Designing a minibinder for a PTS EIIB domain

Let us begin with a leucine. It sits at the end of a short helix in our target, a PTS EIIB type-2 domain-containing protein from Actinomycetes, and it offers a partner both a greasy side chain and a backbone available for hydrogen bonding.

Here is the target: MKHVAVVCGAGVATSSVIRKRIEAHYDVRKIDVNVTQATVMDLLSPQFSADAIVTTVTIPTSIGIPQLSGMPLLLGTDSRVTFEALDQLLGFTSRREDPQA

And here is our starting minibinder, 63 residues long: SNYFESGTATYKDDDGETVIMDLVRKSDDVFAARRTVGDDVEDFELPAQFVYLDANGRVRFNQ

Predicted complex (target, then binder):
């Protein structure tokens, strides 16, 4: 099961909105994804792990987990592009190998 | 970069539904946001760095 961590500095309600959007997207597709809400402080723990981070705050790349902006999911615009990128980070195959571009 | 106390953005989401986003500033860093789509209302907070007024005075969002 892949794990996505949602990180927002503005408040718990903001993280909950983004989390619910991600959960609904994968539920419709019948794909199991564990979506959690985390703080920046949680990311500093050596025990923290996730396959991807969706965030509205700046997080150092030194954490070593791939990151995406959560703003499209919060606004409801360009969310398709965001979910395509998230699928790639989680290793879900959407189509055969792309031809060079 | 434009400071404002409150405003409303209206736009279409990816499904073509009309979104009304009402904003009230809570601090230099944060807006309280109310997003309305039909009968659905959600309240949350937006970082102020993602919100601006365009040249026509309309509320817009950075990503």
């Amino acid at each position: 099961m892949k794990h996505v961590a949602v990180v927002c500095g503005a408040g718990v309600a903001t993280s909950s909105v983004i989390r619910k959007r991600i959960e609904a997207h994968y539920d419709v597709r019948k794909i199991d994804v564990n979506v959690t809400q985390a703080t920046v402080m949680d990311l500093l723990s050596p025990q923290f792990s996730a396959d991807a981070i969706v965030t509205t705050v700046t997080i150092p790349t030194s954490i070593g987990i791939p990151q995406l902006s959560g703003m499209p999911l919060l606004l409801g615009t360009d969310s398709r592009v965001t979910f395509e990128a998230l699928d790639q980070l989680l290793g879900f195959t959407s189509r055969r190998e792309d031809p060079q571009a | 970069s434009n400071y404002f106390e409150s405003g409303t953005a209206t736009y279409k989401d990816d499904d073509g539904e009309t979104v009304i986003m009402d904003l009230v500033r809570k601090s230099d860093d944060v807006f309280a946001a109310r997003r309305t789509v039909g009968d659905d209302v959600e309240d949350f907070e937006l970082p102020a760095q993602f919100v601006y007024l365009d040249a026509n005075g309309r509320v817009r969002f950075n990503q």

Every structure and every effect on binding that follows is computed, not measured.

That leucine is target L75, and binder Y11 and F61 both lie against it. Next door, binder D13 and D14 meet the target loop that runs from G76 to D78. Binder F44 bridges target L74 and the helix carrying A13, T14 and V17, while binder L46 and F50 cover target M71. We make each variant from the best design so far, which we call the parent sequence, and compare the two.

Where M21F and E45I are made, this binder's predicted affinity slips. In the parent sequence, M21 on strand 2 only grazes target L75, and E45 on strand 4 hydrogen-bonds to target T14 through its backbone. The variant cannot be placed reliably on the target, so we cannot say which mutation is responsible.

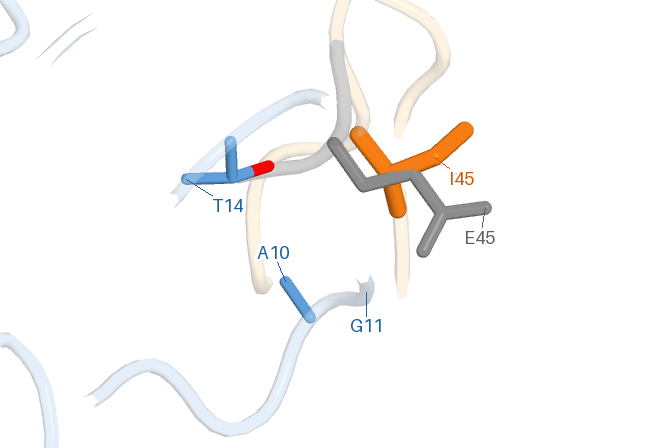
Binder E45I is shown near target A10, G11 and T14, with the old side chain gray, the new one orange and target residues blue. These views use one predicted model apiece and draw its polar contacts as dashes; the text counts only contacts that most of the models share.

Carrying D13S and D14Y, the binder is expected to attach less firmly. Binder D13 rests on target G76, while D14, in the following loop, hydrogen-bonds to the target backbone at G76, D78 and S79, and to the S79 side chain. A small carboxylate suits such a cluster of polar groups, and tyrosine plausibly does not, although the variant's pose is too uncertain to confirm that.

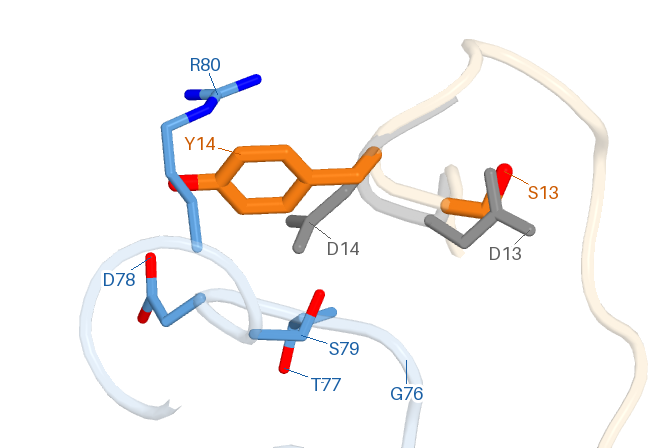
Binder D13S and D14Y, laid onto the parent's pose, appear beside target G76 through R80.

If you make Y11L and E45T, predicted binding goes down. On strand 1, leucine still touches target L75 and T77, but it has no hydroxyl to repeat the tyrosine's hydrogen bond to the L75 backbone. Binder T45 adds a hydrogen bond to target T14, and binder R35 gains one to the L75 backbone. Perhaps these gains fail to repay the loss of the tyrosine.

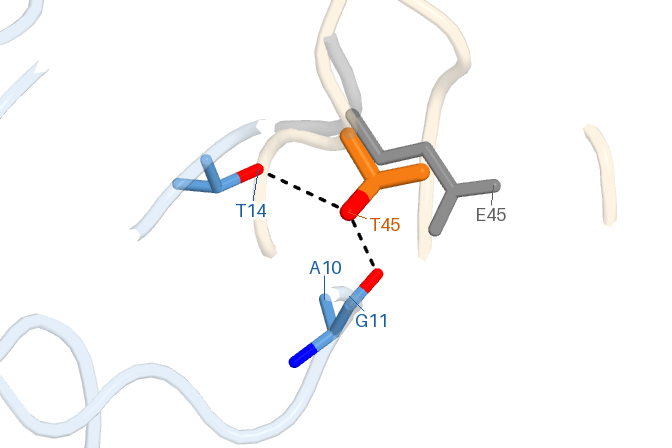
Binder E45T appears with target A10, G11 and T14.

Assuming the binder acquires Y11Q and D13H, the modelled complex will be much less stable. Both mutations alter strand 1 where it meets target L75, G76 and T77. No trustworthy pose emerges, so we can only suspect that losing the aromatic ring is part of the cost.

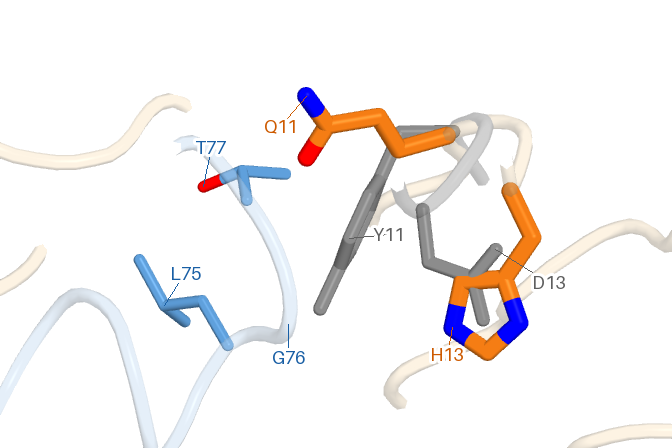
Binder Y11Q and D13H, laid onto the parent's pose, appear with target L75, G76 and T77.

Where D13N and F50N are made, computed affinity climbs. Binder N13 still leans on target G76, and N50, in a loop, still leans on target M71, so the contacts do not explain the gain. One mutation removes a charge and the other makes the loop more polar, and either might help. We carry both forward in the new parent sequence.

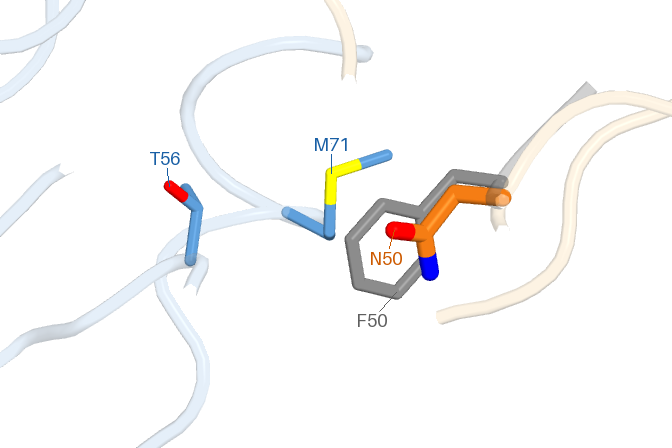
Binder F50N is shown with target T56 and M71.

Carrying R35K and N50R, the binder is predicted to attach more firmly. On strand 3, lysine behaves as the arginine does, bonding to the backbone of target L74 while sitting near the positive charge of target R21. Binder R50 keeps its contact with target M71 and adds a hydrogen bond to the T56 backbone. Binder P47 also settles against target T56, and binder Q63 against M71, although binder D14 and F44 lose their packing with target D78 and V17, respectively. The longer reach of R50 is a tempting explanation, but the mutations arrive together, and both join the parent sequence.

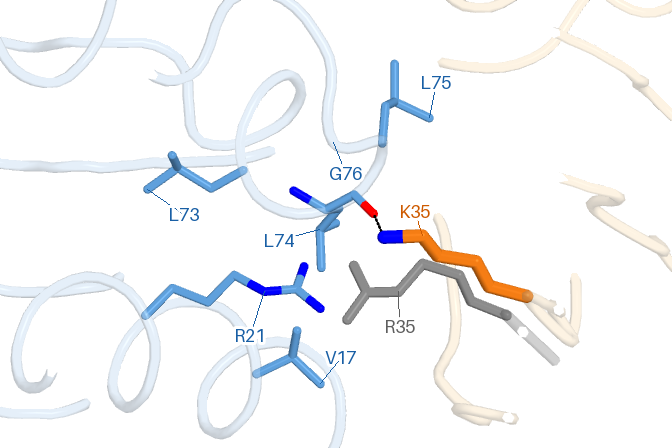
Binder R35K is shown with target V17, R21 and L73 through G76.

If you make K12P and K35R, predicted binding stays about where it is. Binder position 12 hardly reaches target T77 as either lysine or proline, and the restored arginine keeps the hydrogen bond to the target L74 backbone. It seems that either long, basic side chain can serve at position 35. The parent sequence keeps K12 and K35.

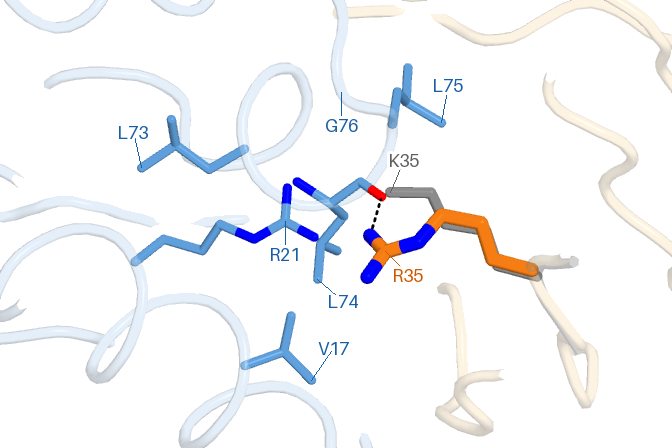
Binder K35R is shown with target V17, R21 and L73 through G76.

Assuming the binder acquires F44Y and R50F, the complex is predicted to be less stable. On strand 4, tyrosine gains a hydrogen bond to the target L74 backbone, but trades contact with A13 and T14 for V17. Binder F50 lies against target T56 and M71, yet its ring cannot form the arginine's hydrogen bond. Either change could account for the decline.

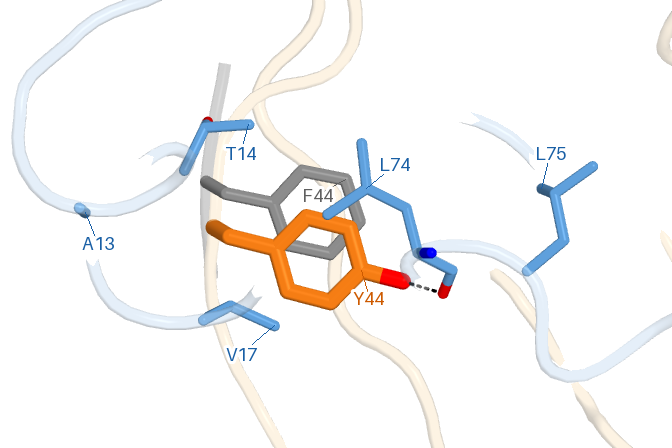
Binder F44Y appears among target A13, T14, V17, L74 and L75.

Where M21L and N62F are made, modelled affinity is roughly preserved. Both binder positions stay at the fringe, with 21 skimming target L75 and 62 skimming target M71, so the new hydrophobic side chains probably find little to bury. Neighbouring binder Q63 loses its contacts with target S69, M71 and L75 at no evident net cost. We keep neither mutation.

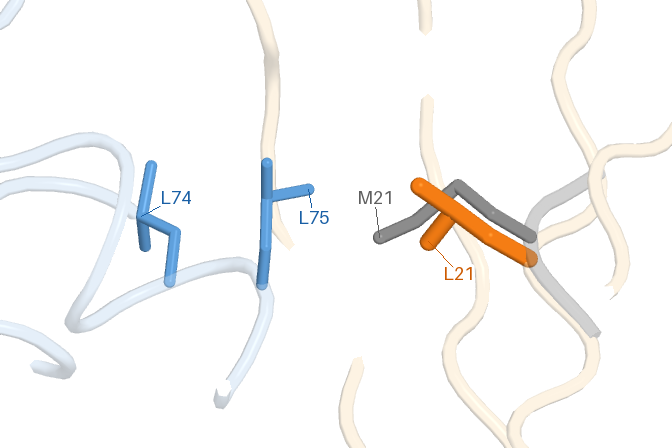
Binder M21L is shown with target L74 and L75.

Carrying D14T and F44S, the binder is expected to attach far less firmly. This variant removes both the carboxylate facing target D78 and S79 and the ring that spans target A13, T14 and L74. Its placement is unreliable, but a reasonable inference is that it weakens two separate footholds at once.

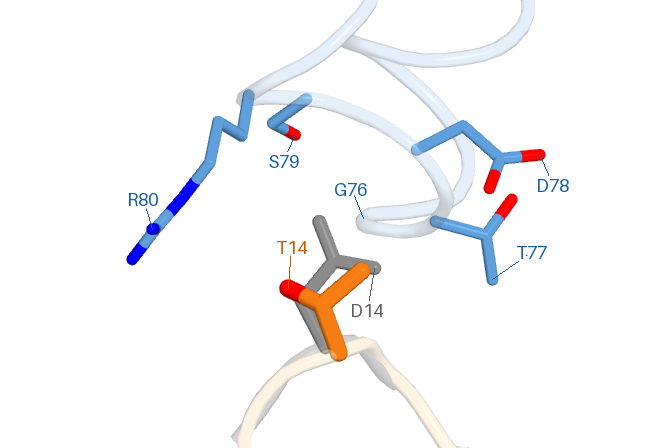
Binder D14T, laid onto the parent's pose, appears beside target G76 through R80.

If you make E42L and D43L, computed binding goes down sharply. In the parent sequence, E42 on strand 4 forms a salt bridge with target R21. Leucine gives that up and lies against target A13, T14 and V17, while binder position 43 goes from brushing A13 to having no consistent partner. The whole binder shifts, and its D14 loses contact with target T77. The acid may matter because it offsets the positive charges of target R21 and binder K35, which leucine cannot do.

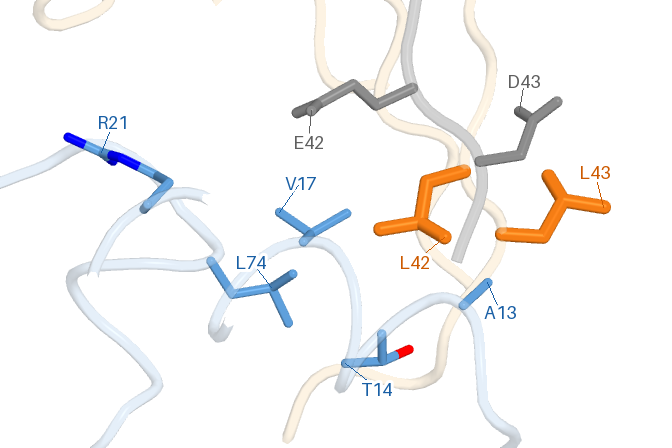
Binder E42L and D43L are shown with target A13, T14, V17, R21 and L74.

Assuming the binder acquires N13D and Q63R, the modelled complex will be more stable. Binder position 13 returns to aspartate and stays against target G76. At the binder's C-terminus, Q63 has a backbone hydrogen bond to target S69 and touches M71, P72 and L75, whereas R63 only hovers at the surface. The contacts therefore do not explain the gain, though a loose attraction to nearby target D78 is conceivable. Both mutations enter the parent sequence.

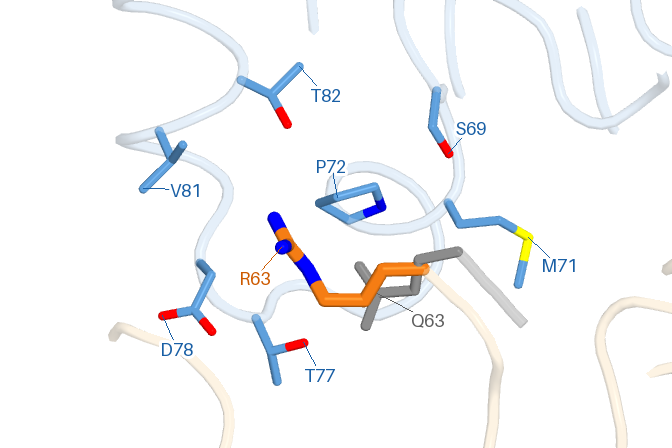
Binder Q63R appears with target residues including S69, M71, P72, T77 and D78.

Where F44Y and R63P are made, predicted affinity slips. This time the tyrosine keeps the phenylalanine's contacts with target A13, T14 and L74 and adds its bond to the L74 backbone, while the proline rests on target P72. Added contacts, you see, need not mean improvement. Burying a hydroxyl may carry a cost, or the terminal arginine may be missed.

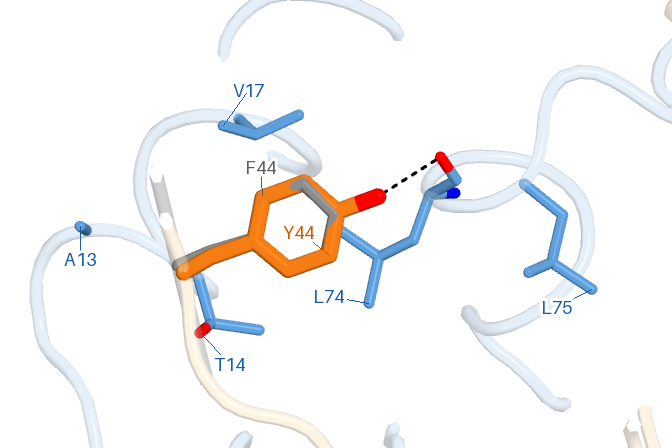
Binder F44Y is shown with target A13, T14, V17, L74 and L75.

Carrying V19Y and P47L, the binder is predicted to attach much less firmly. Binder position 19, on strand 2, remains peripheral near target L75, while position 47 leaves target T56 for A10 and V57. The striking change is at binder Y11, which loses both its hydrogen bond and its packing at target L75 and T77. The mutations may thus do their damage indirectly, by dislodging a residue that is itself unchanged.

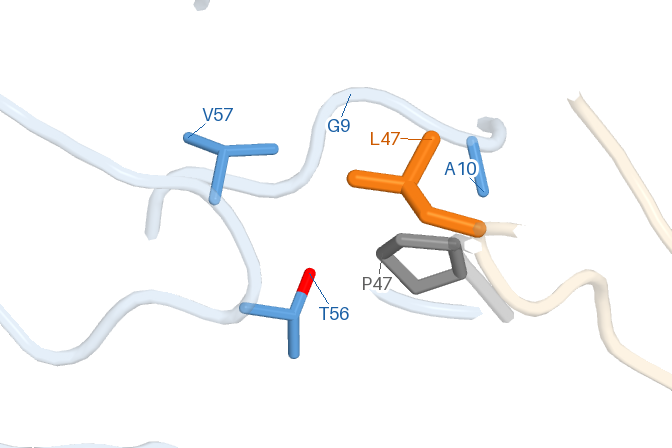
Binder P47L is shown with target G9, A10, T56 and V57.

If you make K35I and R63T, modelled binding falls steeply. The isoleucine side chain cannot hydrogen-bond to the target L74 backbone and instead meets target T14, with the binder in a different pose. Binder T63 stays marginal, near target T77 and D78. The lost bond may help to orient the binder, although this variant also removes two positive charges together.

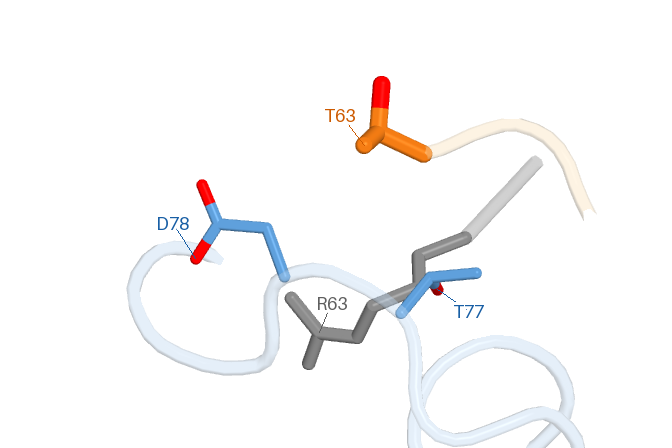
Binder R63T appears near target T77 and D78, with the old binder laid onto the new pose.

Assuming the binder acquires F44N and L46V, the complex is expected to be less stable. Both side chains on strand 4 shrink. Binder N44 keeps target L74 but loses A13 and T14, and V46 scarcely reaches target M71, which the leucine contacts directly. New contacts from binder P47 to target V57 and from binder Q49 to target T58 apparently cannot make up for the thinner hydrophobic packing.

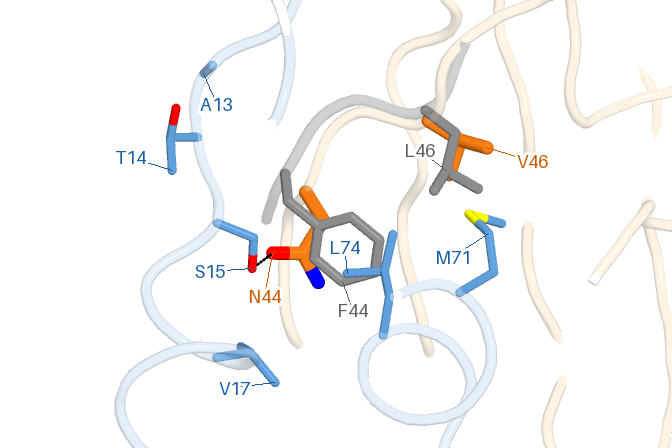
Binder F44N and L46V appear with target residues including A13, T14, M71 and L74.

Our best design, then, is the parent sequence that emerges from N13D and Q63R. Because position 13 has come full circle, it differs from the start only by R35K, F50R and Q63R. It is predicted to bind far better than the starting design, and its interface is modelled with confidence.

Here is its sequence: SNYFESGTATYKDDDGETVIMDLVRKSDDVFAARKTVGDDVEDFELPAQRVYLDANGRVRFNR

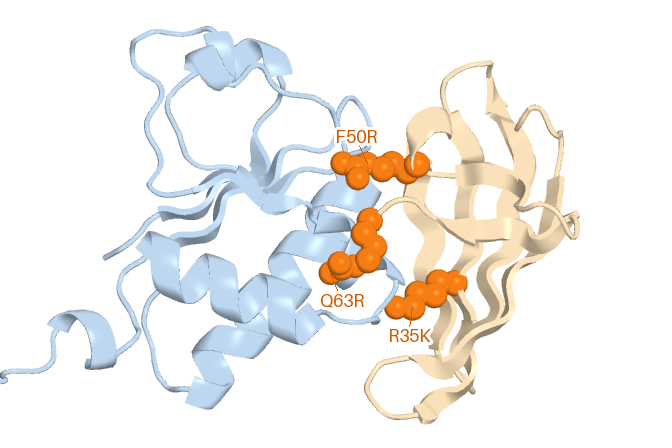
The whole final complex shows the target in pale blue and the binder in pale orange, with R35K, F50R and Q63R as orange spheres.

So what does this target want? Since every variant pairs two mutations, our reading of any one position is an inference. The predictions favor hydrophobic cover for target M71, L74 and L75, supplied by binder Y11, F44, L46 and F61. Around that, they favor hydrogen bonds to the target's backbone: from tyrosine at binder position 11 to L75, from aspartate at 14 to the stretch between G76 and S79, from lysine or arginine at 35 to L74, and from arginine at 50 to T56. They also favor keeping binder E42 by the target helix bearing V17 and R21, and binder P47 against target T56. Binder position 13 accepts aspartate or asparagine, and arginine at 63 belongs to the best design without having a firm contact.

The predictions disfavor variants that replace binder Y11 or D14, make position 44 smaller or more polar, shorten L46, or put purely hydrophobic side chains at 35 or 42. Above all, they favor keeping the binder seated on these footholds, since new contacts gained while the pose shifts or Y11 lifts away come with much weaker predicted binding.